Interviewer: The target is a RelE/ParE family plasmid stabilization system protein from Collinsella: MAYRLSISREAQREYRDIVSYLVDVLRGPQAARHFMSEFERQVSIVRDQPEAFELCHLPELAARGYRSVAVMRYTVLYKVIADRVVIAHIFHQSQDYACLV

The starting minibinder is: NEVDIDTFLISAKVELLKLDARQIRDAKRALRELRRESGGDPDAKGEFGMTPEELAQYIRDAERFYRNFAKPVAAEIARAQQ

A model of the two together, with the target as the first chain:
Amino acid sequence: MAYRLSISREAQREYRDIVSYLVDVLRGPQAARHFMSEFERQVSIVRDQPEAFELCHLPELAARGYRSVAVMRYTVLYKVIADRVVIAHIFHQSQDYACLV
Amino acid sequence: NEVDIDTFLISAKVELLKLDARQIRDAKRALRELRRESGGDPDAKGEFGMTPEELAQYIRDAERFYRNFAKPVAAEIARAQQ
Repeated sequence: MAYRLSISREAQREYRDIVSYLVDVLRGPQAARHFMSEFERQVSIVRDQPEAFELCHLPELAARGYRSVAVMRYTVLYKVIADRVVIAHIFHQSQDYACLV
Repeated sequence: NEVDIDTFLISAKVELLKLDARQIRDAKRALRELRRESGGDPDAKGEFGMTPEELAQYIRDAERFYRNFAKPVAAEIARAQQ
């Protein structure tokens, strides 16, 4: 079954903020390129096997059907809805993000 | 307001290329100003916290990285138009 993958408005903004941070703070686009490459690798796995990654370890989010996958020090939250996958959020693993979703 | 993931990823890479180009342009301006204002002092440090040679090397590395990233992105755009 082919899944359609989309990215929410929130995750688009979060992605762009991460890329800008990696370029500006780490003084080089190599970290940003590595993040983009790792993100695409995990998305490829999700596209092929949407349930390959576990439900989010936070009970509130797991109950709502969120799954999580790590990209460097970031957590990507996504949901599987019928024949599509929505990348919903991307947070730093240190954030207390349950209340932000 | 959801967007197809592949379309978004191409747009994000184009944005990174633009950001990198601006940073290279700013670094080149800073190097010219540092050399002019310091009278060619090789140990002077400017707004990047670098000597002229350190900043010149930073620019060379940044330009190499930019080219290495831009080539695959151009290929992705070409494939998306087929």

Designer: All structures and outcomes here come from computational prediction, not measurement.

Interviewer: Binder E2 hydrogen-bonds to target S6, touches V86 and forms a salt bridge with R84, while binder F48 grazes target R27. Do E2→P and F48→D give the target a stronger partner?

Designer: No, a predicted equivalent, so the start remains the working design. P2 only brushes the target and D48 makes no lasting contact, suggesting the old contacts are dispensable here.

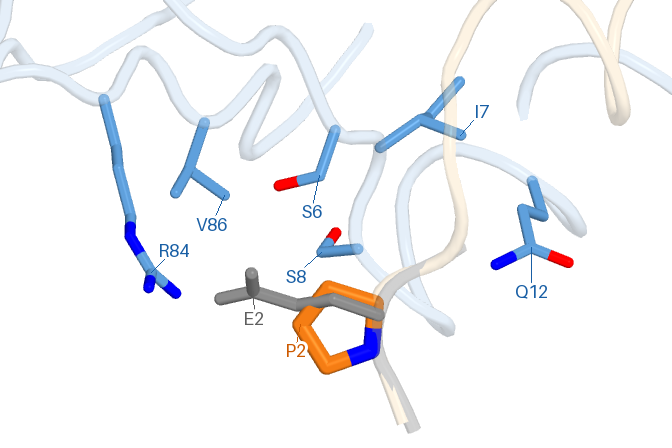
E2→P, old side chain gray and new orange, with target S6, R84 and V86 in blue. Only one of the repeated predictions is pictured each time, with dashes for its possible hydrogen bonds; the discussion ignores those that don't recur across predictions.

Interviewer: L9, in the binder's first helix, lies against target Y15, F39 and E40. Does L9→V compromise recognition?

Designer: No, predicted recognition is unaffected, and L9 stays. Valine keeps only E40, but binder K13 gains target M36, perhaps compensating.

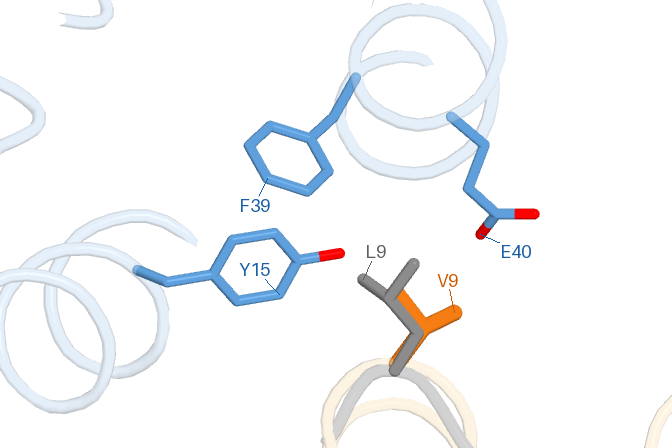
L9→V with target Y15, F39 and E40.

Interviewer: Binder V3 pairs backbones with target I7 and touches Q12. Should V3→E enhance or reduce affinity?

Designer: Neither is expected, so V3 stays. Glutamate loses Q12 but keeps the backbone hydrogen bond, which probably matters more.

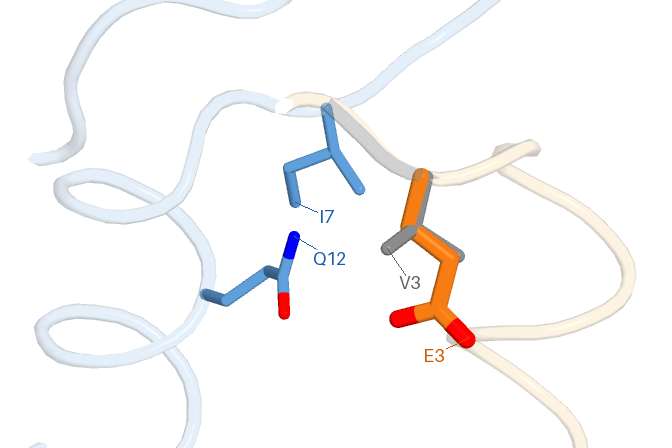
V3→E with target I7 and Q12.

Interviewer: Binder E2 contacts target S6, R84 and V86, and binder L16 meets target A32 and M36. Do E2→D and L16→I make a stronger partner?

Designer: No, a weaker one is predicted. The shorter aspartate loses the hydrogen bond and salt bridge, and isoleucine shifts to target V19. Either edit could be responsible.

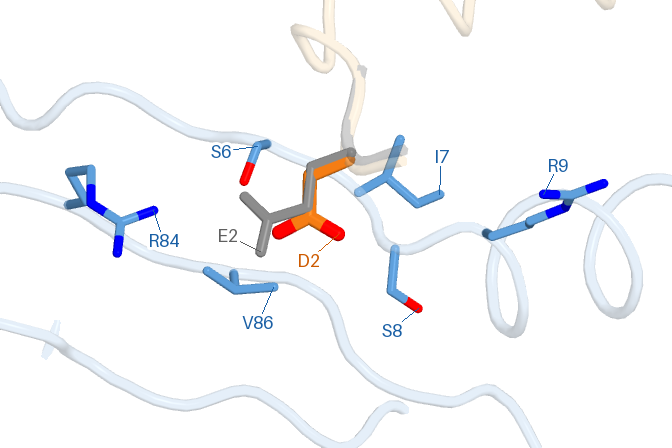
E2→D with target S6, R84 and V86.

Interviewer: F65, in the binder's second helix, rests on target Q30 and R33. Does F65→W compromise recognition?

Designer: No, modelled recognition is about the same, and F65 stays. The larger ring keeps only R33, apparently adding nothing useful.

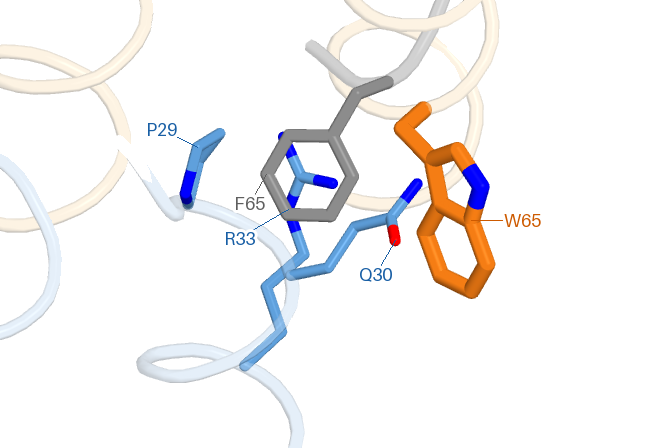
F65→W with target P29, Q30 and R33.

Interviewer: Binder E15 leans on target R16 and forms a salt bridge with it. Is E15→P affinity-enhancing or affinity-reducing?

Designer: It is expected to be sharply reducing. Both interactions disappear, and proline, lacking a backbone amide hydrogen, probably distorts the first helix.

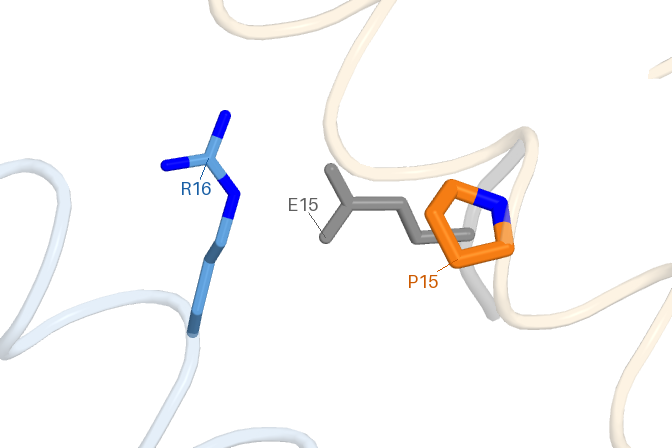
E15→P with target R16.

Interviewer: Binder K13 forms a salt bridge with target E40. Does K13→L make a stronger partner?

Designer: No, a far weaker one in the prediction. Leucine merely skims target M36 and cannot pair with E40, so the charge seems important.

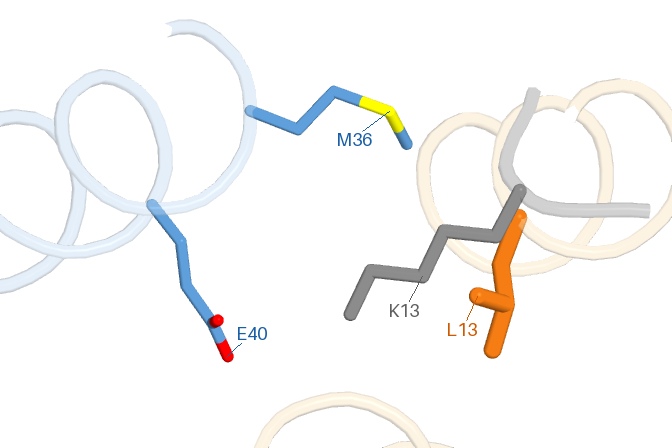
K13→L with target M36 and E40.

Interviewer: Binder L16 sits against target A32 and M36. Does L16→Y compromise recognition?

Designer: No, predicted recognition improves, and Y16 enters the working design. It keeps both contacts, adds target V19, V23, P29 and R33, and hydrogen-bonds to P29's backbone. The ring likely fills this largely nonpolar patch better, with its hydroxyl as an anchor.

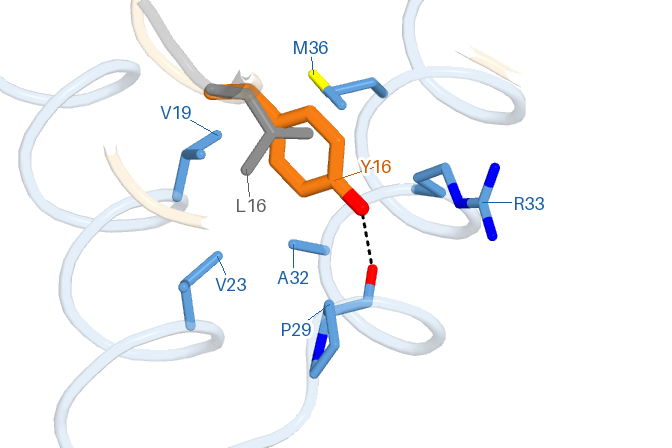
L16→Y with target V19, V23, P29, A32, R33 and M36.

Interviewer: Binder K13 pairs with target E40, and binder Q23 touches target R27. Would K13→L with Q23→V raise or lower affinity?

Designer: A large drop is expected. Neither new side chain holds a contact. Since K13→L fares similarly alone, the missing salt bridge is the likelier cause.

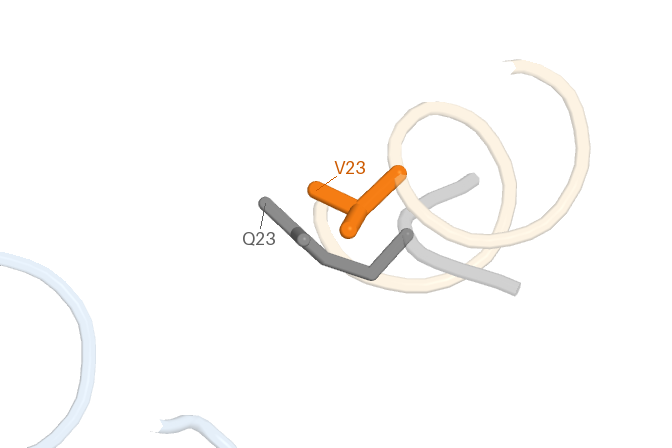
Q23→V, with the old binder overlaid on the new pose and no target residue near enough to draw.

Interviewer: Binder L9 contacts target Y15, F39 and E40. Does L9→Q give a stronger partner than the working design?

Designer: Yes, a stronger one is predicted, and Q9 carries forward. It keeps F39 and E40, while binder I5 gains target V43. A polar amide may suit the acidic E40 better than leucine or valine, though no new hydrogen bond appears.

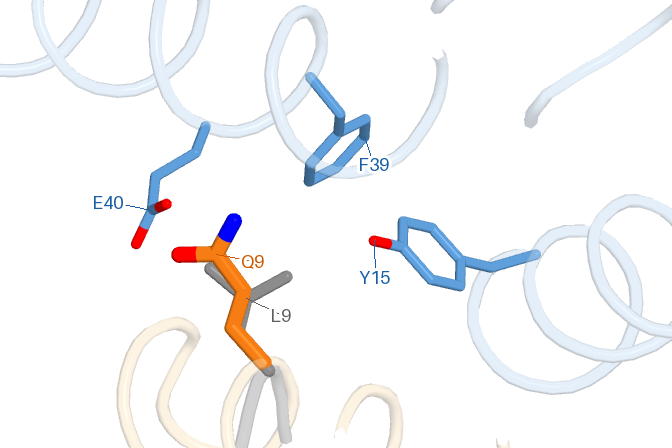
L9→Q with target Y15, F39 and E40.

Interviewer: Binder F69, on the second helix, covers target R33 and M36. Does F69→V compromise recognition?

Designer: Yes, predicted recognition suffers badly. Valine hardly reaches R33 and loses M36, presumably because it is too short to replace the ring.

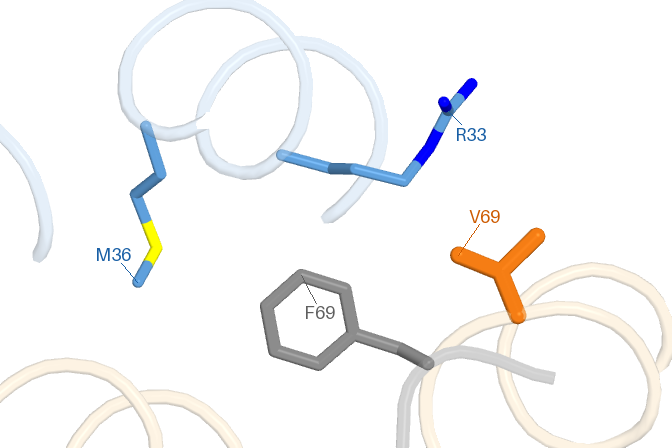
F69→V with target R33 and M36.

Interviewer: Binder V3 meets target I7 and Q12, and binder F69 meets target R33 and M36. Are V3→L and F69→V together affinity-enhancing or affinity-reducing?

Designer: They are expected to be strongly reducing. L3 preserves its predecessor's contacts, while V69 touches R33 but again misses M36. That points toward F69→V.

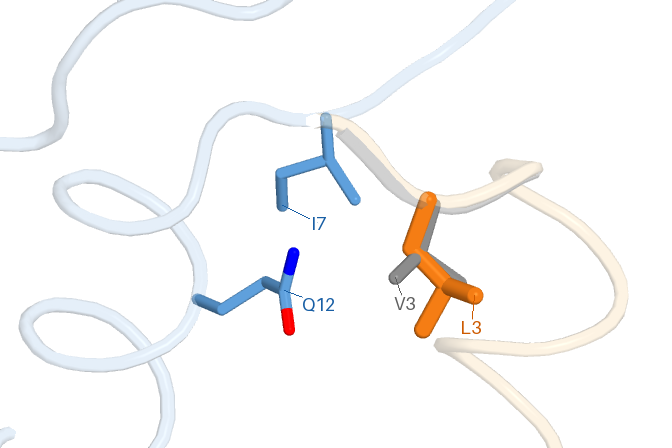
V3→L with target I7 and Q12.

Interviewer: Binder Y16 nestles among target V19, V23, P29, A32 and M36, and both touches and hydrogen-bonds to R33. Does Y16→W make a stronger partner?

Designer: No, the modelled partner is far weaker. Tryptophan retains only V19, P29 and M36, without the hydrogen bond. Shape and the hydroxyl seem to matter more than bulk.

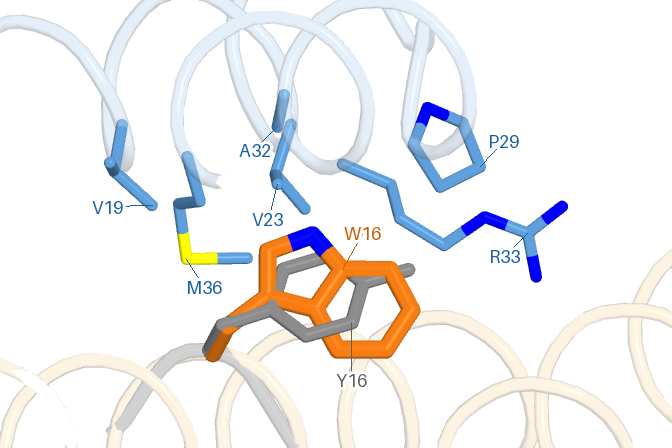
Y16→W with target V19, V23, P29, A32, R33 and M36.

Interviewer: Binder R22 has no stable contact, while binder Q23 hydrogen-bonds to the backbone of target V23. Do R22→K and Q23→D compromise recognition?

Designer: Yes, computed recognition declines. K22 stays unengaged, and D23 only grazes target V23, R27 and P29. Aspartate is shorter and lacks glutamine's hydrogen-bond donor, a plausible cause, though neither edit is isolated.

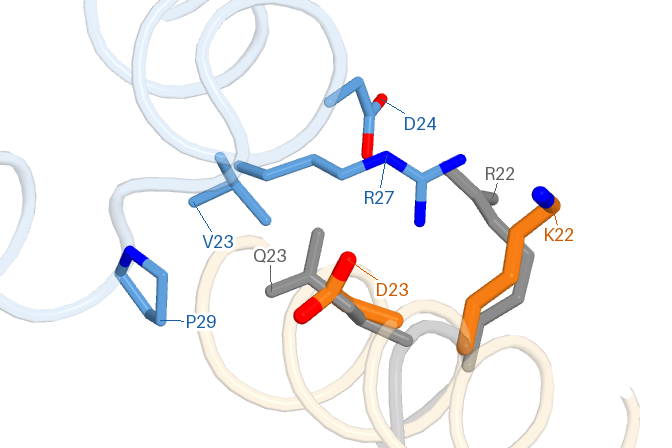
R22→K and Q23→D with target V23, D24, R27 and P29.

Interviewer: Binder F65 rests on target R33, and binder P72 has no lasting contact. Should F65→G with P72→Q enhance or reduce affinity?

Designer: They are expected to enhance it, and both join the working design. G65 scarcely meets R33 and Q72 stays unengaged, but binder Y16 regains its bond to target P29, and binder E47 and F48 engage target R27. Removing proline may relax the second helix, or removing the ring may let the binder settle. Neither edit can take sole credit.

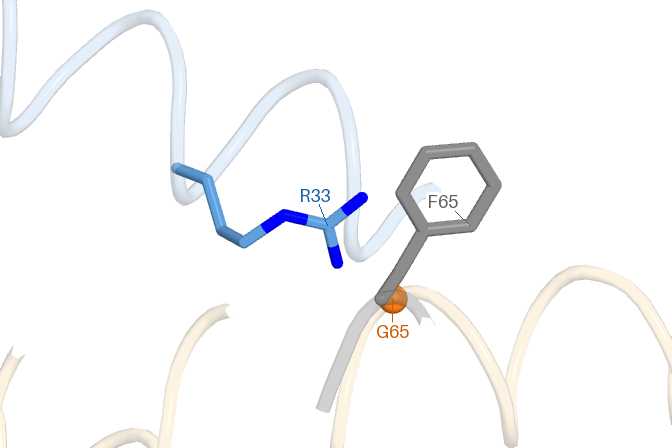
F65→G with target R33.

Interviewer: Binder F69 still covers target R33 and M36. Does F69→D make a stronger partner?

Designer: No, a weaker one is predicted, so F69 stays. Aspartate forms a salt bridge with R33, which apparently cannot repay the lost packing.

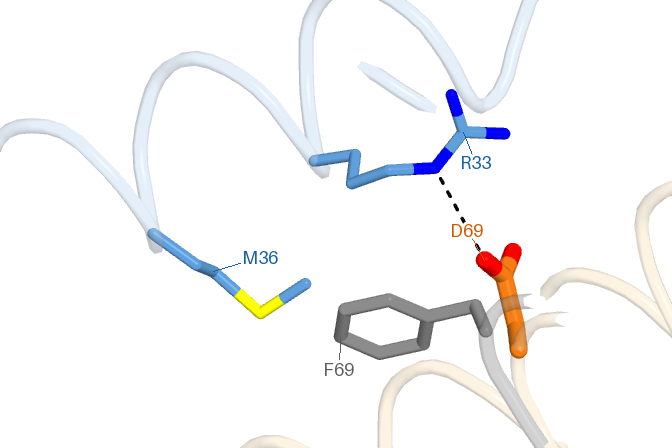
F69→D with target R33 and M36.

Interviewer: Which design is best overall?

Designer: The one carrying L9→Q, L16→Y, F65→G and P72→Q, predicted to bind far better than the start, with a confidently modelled interface: NEVDIDTFQISAKVEYLKLDARQIRDAKRALRELRRESGGDPDAKGEFGMTPEELAQYIRDAERGYRNFAKQVAAEIARAQQ

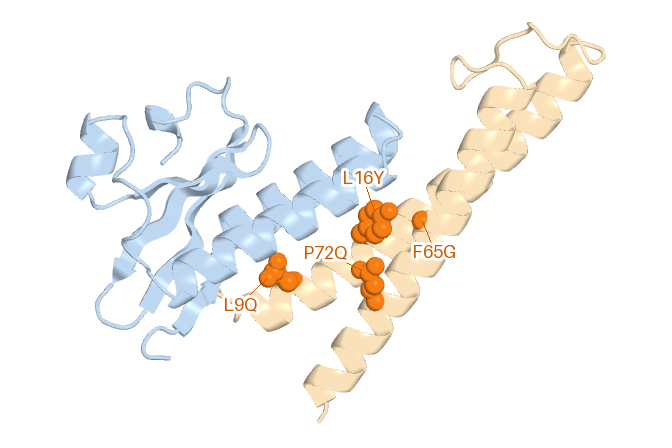
The final complex, target pale blue and binder pale orange, with side chains that differ from the start as orange spheres.

Interviewer: What does this target want from a binder?

Designer: The predictions favor backbone pairing from binder V3 and I5 to the target strand at I7 and L5, with some freedom in the side chain at binder position 3. Nearby, binder I5 and F8 provide nonpolar packing against target F39 and Y15, respectively.

Along the binder's first helix, they favor glutamine at 9 and lysine at 13, both facing target E40, and tyrosine at 16 in the patch around target V19, P29 and M36. Glutamine at binder position 23 probably helps by bonding to the target's backbone. On the second helix, they favor phenylalanine at 69 over target R33 and M36, plus binder G65 and Q72 as a pair.

They disfavor leucine at binder position 13, proline at 15, tryptophan at 16, and valine or aspartate at 69, even when giving up that ring buys a salt bridge.